Fitting a minibinder to an IrrE-like domain

The surface this binder covers combines strands, loops and a stretch of helix, with aromatic and aliphatic side chains among polar and acidic ones. It belongs to an IrrE N-terminal-like domain-containing protein from Bacillota, and the 74-residue minibinder meets it with two helices. Every structure and outcome here is a computed prediction, with no laboratory measurement behind it.

Target: MGDDIPKIVNRLIKKHGTNNPFDLCKCLGYTVLFCELPDCTNGFYQYVIRNNIIYINNDRSEREQHIICGHELGHGILHKKTNSIYLDTRTFFKTSTFETEADRFSAELLIREDVKNFEGLCIHRIAKILNVPERFVELKYQ

Starting binder: PSEEEEYKAYQEEQEQEQYDALKGIVDMAKKAKDPKRRERLKSQFAVFAKDFKLISDNKELHKAVDELKKEISQ

Computed backbone of the complex, before any changes:
């Protein structure tokens, strides 16, 4: 299996004892800033002068901000300059593969329940229960 | 497309998206009626513009950001 995102997330949770993206950012030395951003912008990640900085739109709900923080942390972990050079050809680019991987990272981080807990339920119902986008349920339990 | 081409296209898209966010902040500052909020947005823009120029080597976007700096200072 060439997709290591679940393993990476599991290792981070085990090492630091939390799946809360804000707690992980503190453990990893990431700066997280809440600021006013345009409505179409959830947040962004920057690596500036050896510092990892995550900006989060302060107009989002607390749950949305957790989702965004996990997504931007995903960029910091998975798409560092050195790591992005080695993204291999096994991942064919048809949409933004890098955005999908960041979403997958956030989904793996925020959704810890075993799929068996939701036997017989549709994706829409599961997403409502977990209070996450349907896309996150799809990425987690594919 | 090759792996390198995909990465380059993504990087260019990310730089454009960050520029669009900078422009959005300028628009918000021009529309803000509260002077304190307007000054906060100008301060945020200054930080984001500085950081953007430190991480991007796109000279055309640097010039576009310089034009935004003039616009928000009016």
């Amino acid at each position: 299996m060439g997709d290591d995102i679940p393993k990476i997330v599991n290792r981070l949770i085990k090492k630091h004892g939390t799946n809360n993206p804000f707690d992980l950012c503190k453990c990893l030395g990431y700066t997280v800033l809440f600021c006013e951003l345009p409505d179409c912008t959830n947040g962004f990640y920057q690596y500036v002068i050896r510092n990892n900085i995550i900006y989060i739109n302060n107009d989002r709900s607390e749950r949305e901000q957790h989702i965004i923080c996990g997504h931007e942390l995903g960029h910091g972990i998975l798409h560092k300059k050195t790591n992005s050079i080695y993204l291999d050809t096994r991942t064919f680019f048809k949409t933004s593969t890098f955005e999908t991987e960041a979403d997958r990272f956030s989904a793996e981080l925020l959704i810890r329940e075993d799929v068996k807990n939701f036997e017989g339920l549709c994706i829409h119902r599961i997403a409502k229960i977990l209070n996450v986008p349907e896309r996150f349920v799809e990425l987690k339990y594919q | 497309p090759s792996e390198e081409e995909e990465y380059k296209a993504y990087q260019e898209e990310q730089e454009q998206e960050q520029y669009d966010a900078l422009k959005g902040i300028v628009d918000m500052a021009k529309k803000a009626k509260d002077p304190k909020r307007r000054e906060r947005l100008k301060s945020q823009f200054a930080v984001f513009a500085k950081d953007f120029k430190l991480i991007s080597d796109n000279k055309e976007l640097h010039k576009a950001v310089d034009e935004l700096k003039k616009e928000i200072s009016q």

Each candidate makes swaps in the incumbent, the best binder so far, and is compared with it.

Q: What does E3Q do?

A: Predicted binding stays about the same, so the starting binder remains the incumbent. Neither Glu3 nor Gln3, early in the first helix, keeps steady contact with the target, which probably explains why the charge matters little.

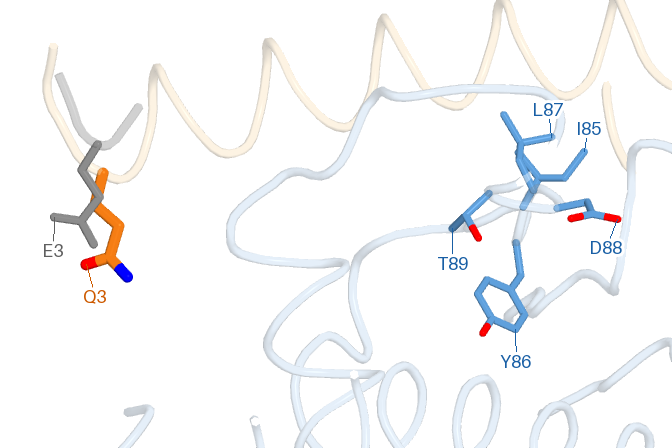
E3Q near target Ile85, Tyr86 and Leu87, with the old side chain gray, the new one orange and target residues blue. Here and below, any dashes link polar atoms that lie close in one sampled model; a bond that most other predictions lack is treated as absent in the text.

Q: How does Y7R/L41F fare?

A: It is predicted to weaken binding sharply. In the incumbent, Tyr7 rests against target Phe98 and Leu41, in the second helix, against target Glu36. The candidate cannot be placed reliably, so contacts cannot explain the loss.

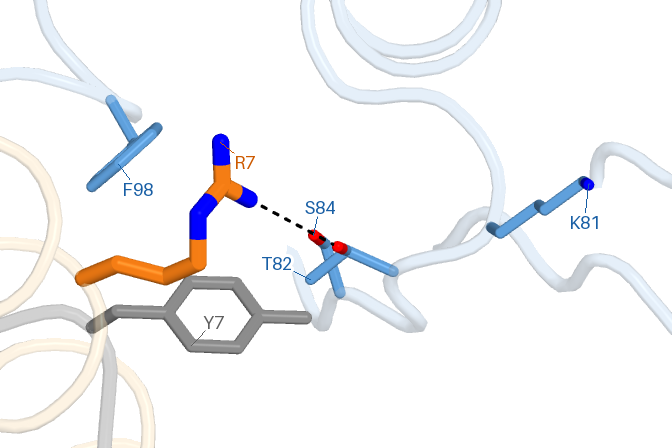
Y7R with target Lys81, Thr82 and Phe98.

Q: And Q44F/I55F?

A: These second-helix swaps are predicted to impair binding severely. Binder position 44 trades a hydrogen bond to the target's Glu36 backbone for contact with its Cys35, Leu37 and Tyr55, while position 55 moves from target Gln46 to Asn83. Binder Phe48 loses target Leu37, perhaps crowded by the new ring nearby.

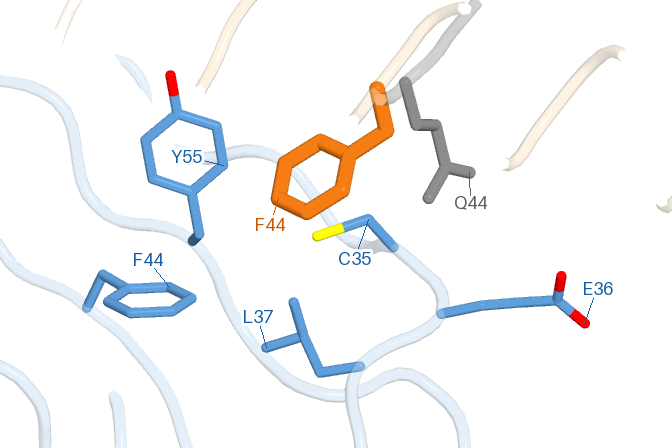
Q44F with target Cys35, Glu36, Leu37 and Tyr55.

Q: What comes of Q18E/L54T?

A: Binding is predicted to hold roughly steady, and the incumbent stays. Binder position 18 exchanges a hydrogen bond to target Gln46 for contact with Ile85, and Thr54 gives up the leucine's contact with target Ile49. A new hydrogen bond from binder Gln11 to target Thr82 may offset these losses.

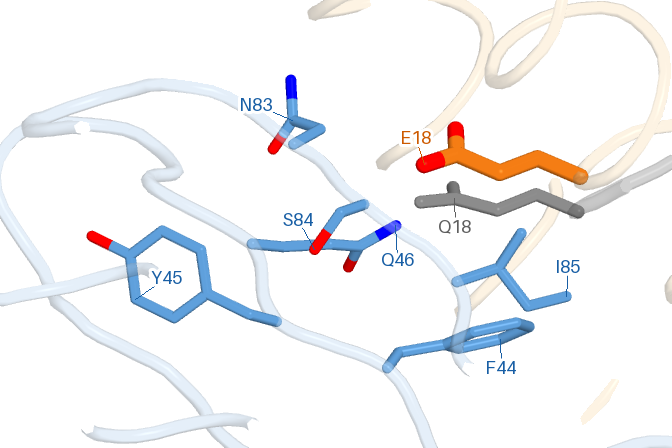
Q18E with target Gln46 and Ile85.

Q: What about Y7R/R37N?

A: The prediction is much weaker binding. Binder Arg7 still reaches target Phe98, but Asn37 only grazes target Glu36, where the arginine formed a salt bridge. A short, neutral amide cannot replace that charge pair, though Y7R may share the blame.

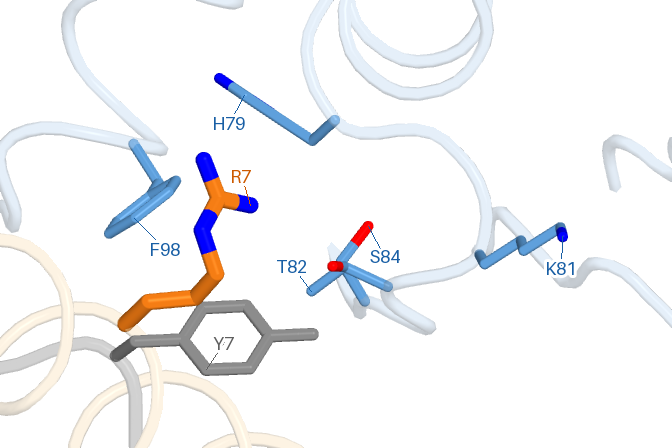
Y7R with target Lys81 and Phe98.

Q: What happens with E17L?

A: This swap is predicted to strengthen binding and enters the incumbent. Binder Glu17, in the first helix, had no lasting contact, whereas leucine meets Ile85 and Leu87 on a target strand. These nonpolar residues plausibly prefer a hydrocarbon neighbor to a carboxylate. Binder Glu6 also gains contact with target Phe98.

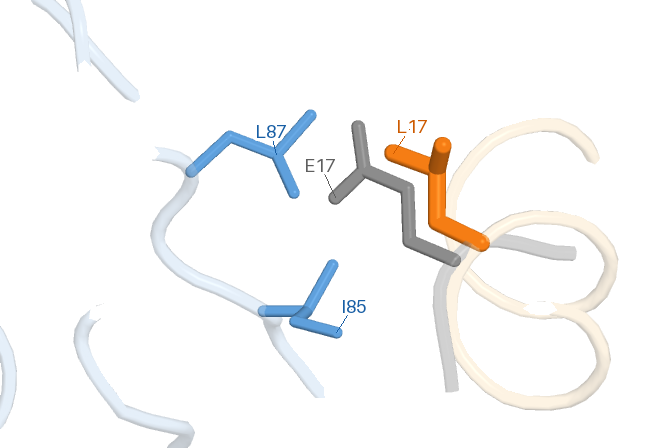
E17L with target Ile85 and Leu87.

Q: Where does A21M/D51N lead?

A: The pair is predicted to improve binding, and both swaps carry forward. Binder Ala21 only brushed the target, while the longer methionine settles against its Pro38, Phe44 and Ile85. Binder position 51 sheds its charge and stays against target Val48. Filling a nonpolar space is a likely benefit, but neither swap is tested alone.

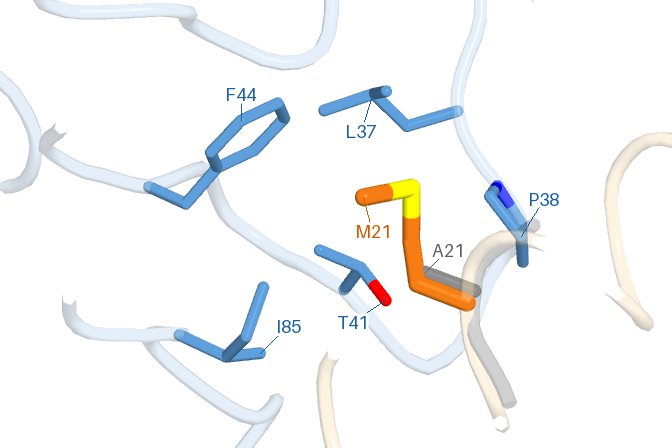
A21M with target Pro38, Phe44 and Ile85.

Q: How does Y7F/Q18F/I55V compare?

A: Binding is predicted to strengthen, making this candidate the incumbent. Binder Phe7 lacks the tyrosine's hydrogen bond to target Thr82, but keeps Phe98 and adds Lys81 and Tyr86. Binder Phe18 spans target Phe44, Ile85 and Leu87, where glutamine met only Ile85. Binder Val55 leaves target Gln46 and Val48 to lie along Asn83, Ser84 and Ile85. More buried nonpolar surface may explain the gain, which belongs to the swaps together.

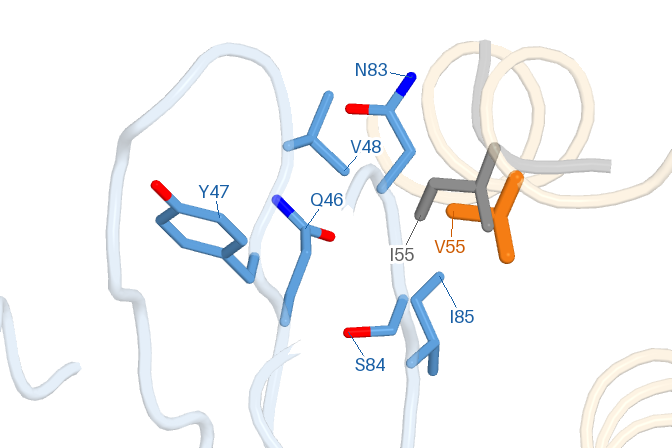
I55V with target Gln46, Val48, Asn83, Ser84 and Ile85.

Q: What is the effect of F48I/V55L?

A: It is predicted to impair binding. Binder Ile48 keeps target Phe44 and Tyr55 but loses Leu37, which the ring reached. Binder Leu55 picks up target Gln46 and Val48 while leaving Ser84. Both sites stay hydrophobic, so shape seems to matter too.

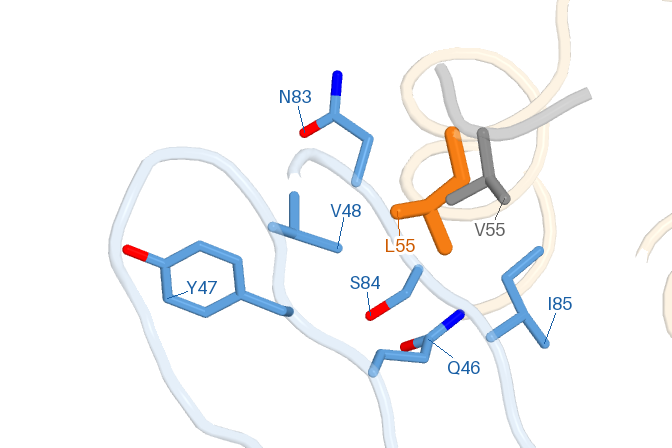
V55L with target Gln46, Val48 and Ser84.

Q: How about Y10R/F52S/L54I?

A: Weaker binding is predicted. Binder Tyr10 lay among target Tyr86, Ser96, Phe98 and Glu99, hydrogen bonding to the last; arginine retains only Phe98, despite the nearby acid. Binder Ser52 loses a faint touch on target Ile85, and Ile54 contacts target Val48 and Ile49 but lacks the backbone hydrogen bond to Asn83. The whole binder shifts, making the cause hard to locate.

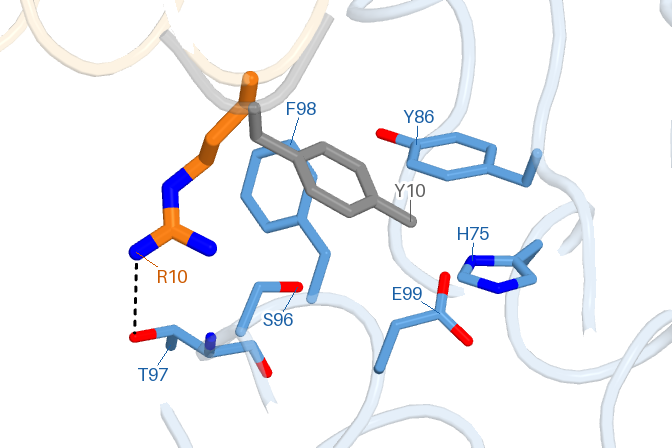
Y10R with target Tyr86, Ser96, Phe98 and Glu99.

Q: What follows from F48M/N51F?

A: Together they are predicted to weaken binding. Binder Met48, like isoleucine earlier, misses target Leu37. Binder Phe51 keeps target Val48 but loses Gln46, a polar partner that may suit asparagine better.

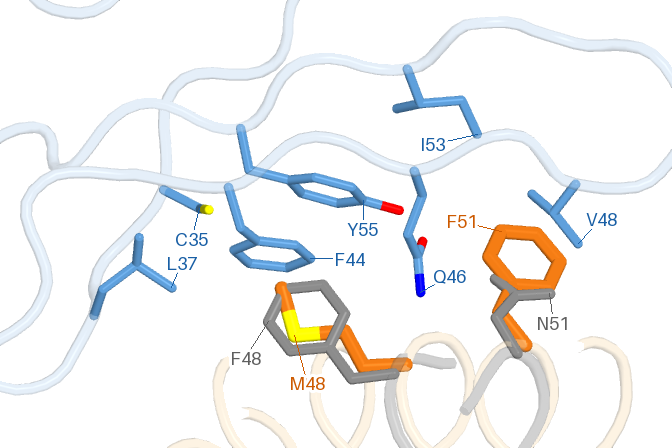
F48M/N51F with target Leu37, Gln46 and Val48.

Q: And Y10F/G24P/V55T?

A: This candidate is predicted to impair binding greatly. Without a hydroxyl, binder Phe10 cannot hydrogen bond to target Glu99, and it also loses Tyr86 and Ser96. Binder Pro24 presses closer to target Pro38 than glycine did, but may distort the first helix. Binder Thr55, valine-sized yet polar, holds no steady contact.

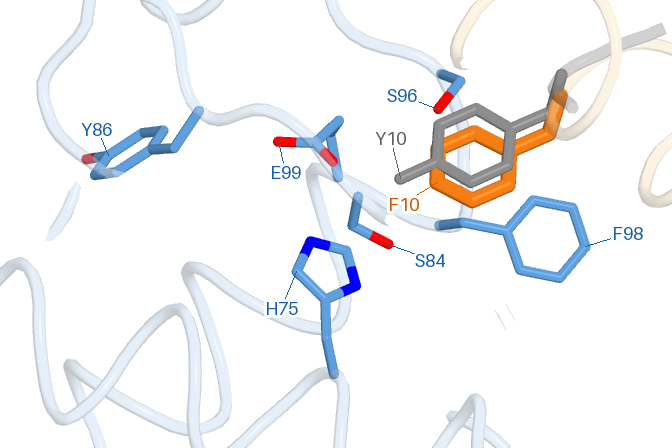
Y10F with target Tyr86, Ser96 and Glu99.

Q: What does F7L/V55S bring?

A: It is predicted to weaken binding. Binder Leu7 keeps target Phe98 but exchanges Lys81 and Tyr86 for Thr82. Binder Ser55 disengages as threonine did, suggesting that this spot needs a nonpolar side chain.

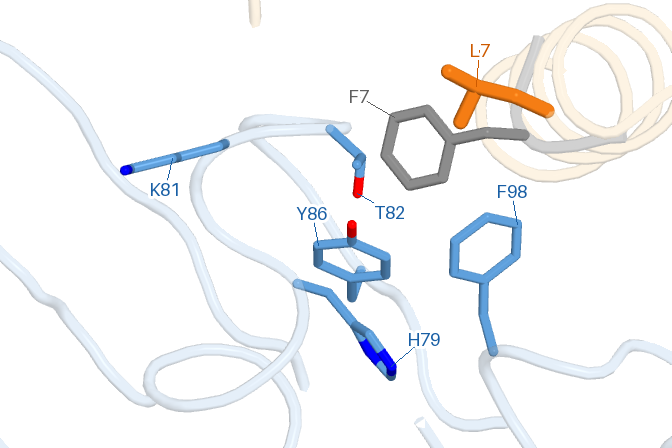
F7L with target Lys81, Thr82, Tyr86 and Phe98.

Q: What happens with M28E?

A: The lone swap is predicted to impair binding. Binder Met28, in the first helix, covers the target loop of Glu36, Leu37 and Pro38, while glutamate makes no stable contact. Its charge probably fits poorly beside an acid and nonpolar residues. Farther away, binder Phe7 loses target Lys81 and Tyr10 loses target Tyr86.

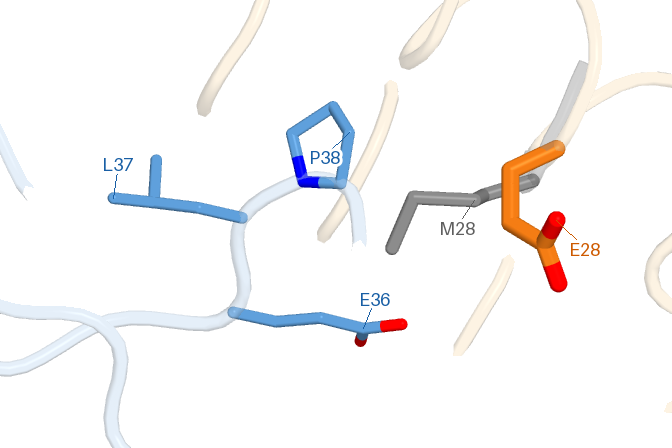
M28E with target Glu36, Leu37 and Pro38.

Q: How does E6K/I25D/F48L fare?

A: Binding is predicted to weaken. Binder Lys6 stays against target Phe98 but drops the glutamate's hydrogen bond to Thr97. Binder Asp25 only skims target Pro38, where isoleucine nestled, and Leu48 falls short of target Leu37. Any of these losses could contribute.

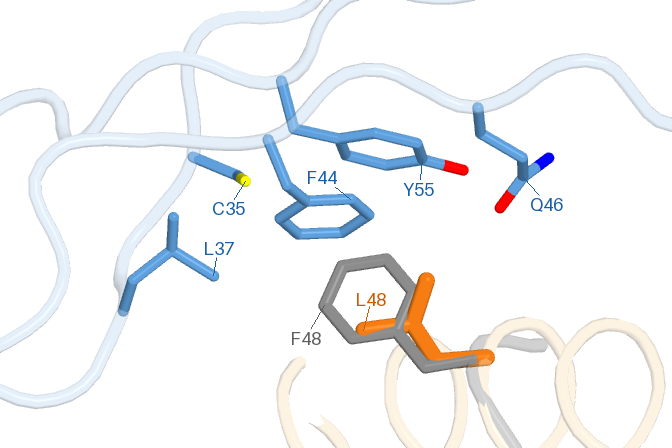
F48L with target Leu37, Phe44 and Tyr55.

Q: What comes of L17I/L41P/F48M?

A: These swaps are predicted to weaken binding substantially. Binder Ile17 sits closer to target Leu87 than leucine now does, but Met48 again misses target Leu37. Binder Pro41 largely loses the leucine's contact with target Glu36, and the salt bridge from binder Arg37 disappears, possibly because proline disturbs the second helix.

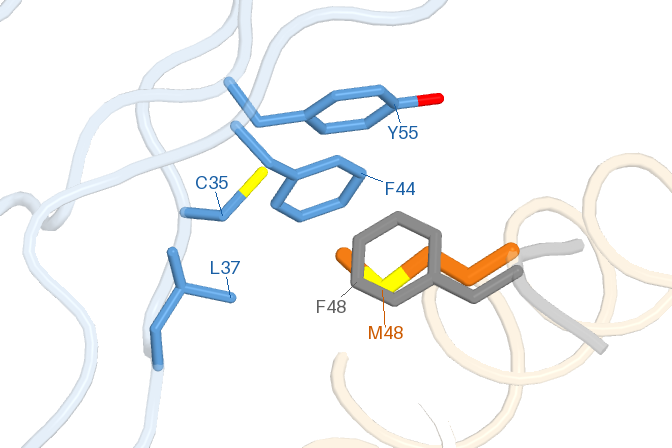
F48M with target Leu37, Phe44 and Tyr55.

The best design overall carries Y7F/E17L/Q18F/A21M/D51N/I55V. It is predicted to bind far more strongly than the starting binder, with a confidently modelled interface.

Final binder: PSEEEEFKAYQEEQEQLFYDMLKGIVDMAKKAKDPKRRERLKSQFAVFAKNFKLVSDNKELHKAVDELKKEISQ

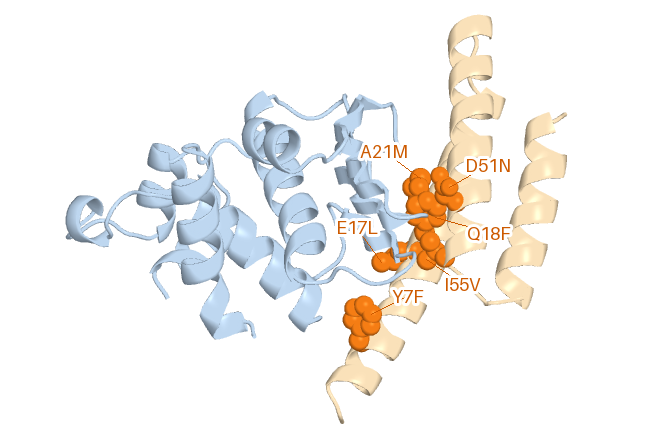
The final complex, with the target pale blue, the binder pale orange and side chains that differ from the start as orange spheres.

What does this target want? On the binder's first helix, the predictions favor nonpolar Leu17, Phe18 and Met21 around the target's Phe44, Ile85 and Leu87, with Ile25 and Met28 covering its Pro38 loop. Near target Phe98, they favor aromatic rings at binder positions 7 and 10, with tyrosine at 10 to hydrogen bond to target Glu99.

On the second helix, they favor Arg37 and Leu41 against target Glu36, Gln44 bonding to that residue's backbone, and Phe48 spanning target Leu37, Phe44 and Tyr55. Polar Asn51 suits the site by target Gln46, and compact, nonpolar Val55 suits target Asn83 through Ile85.

The predictions disfavor acids facing the target's Pro38 loop, prolines within the binder's helices, nonaromatic replacements at binder positions 7, 10 and 48, and polar or bulky residues at 55. Only E17L and M28E change predicted binding as single swaps, so the other preferences are less certain.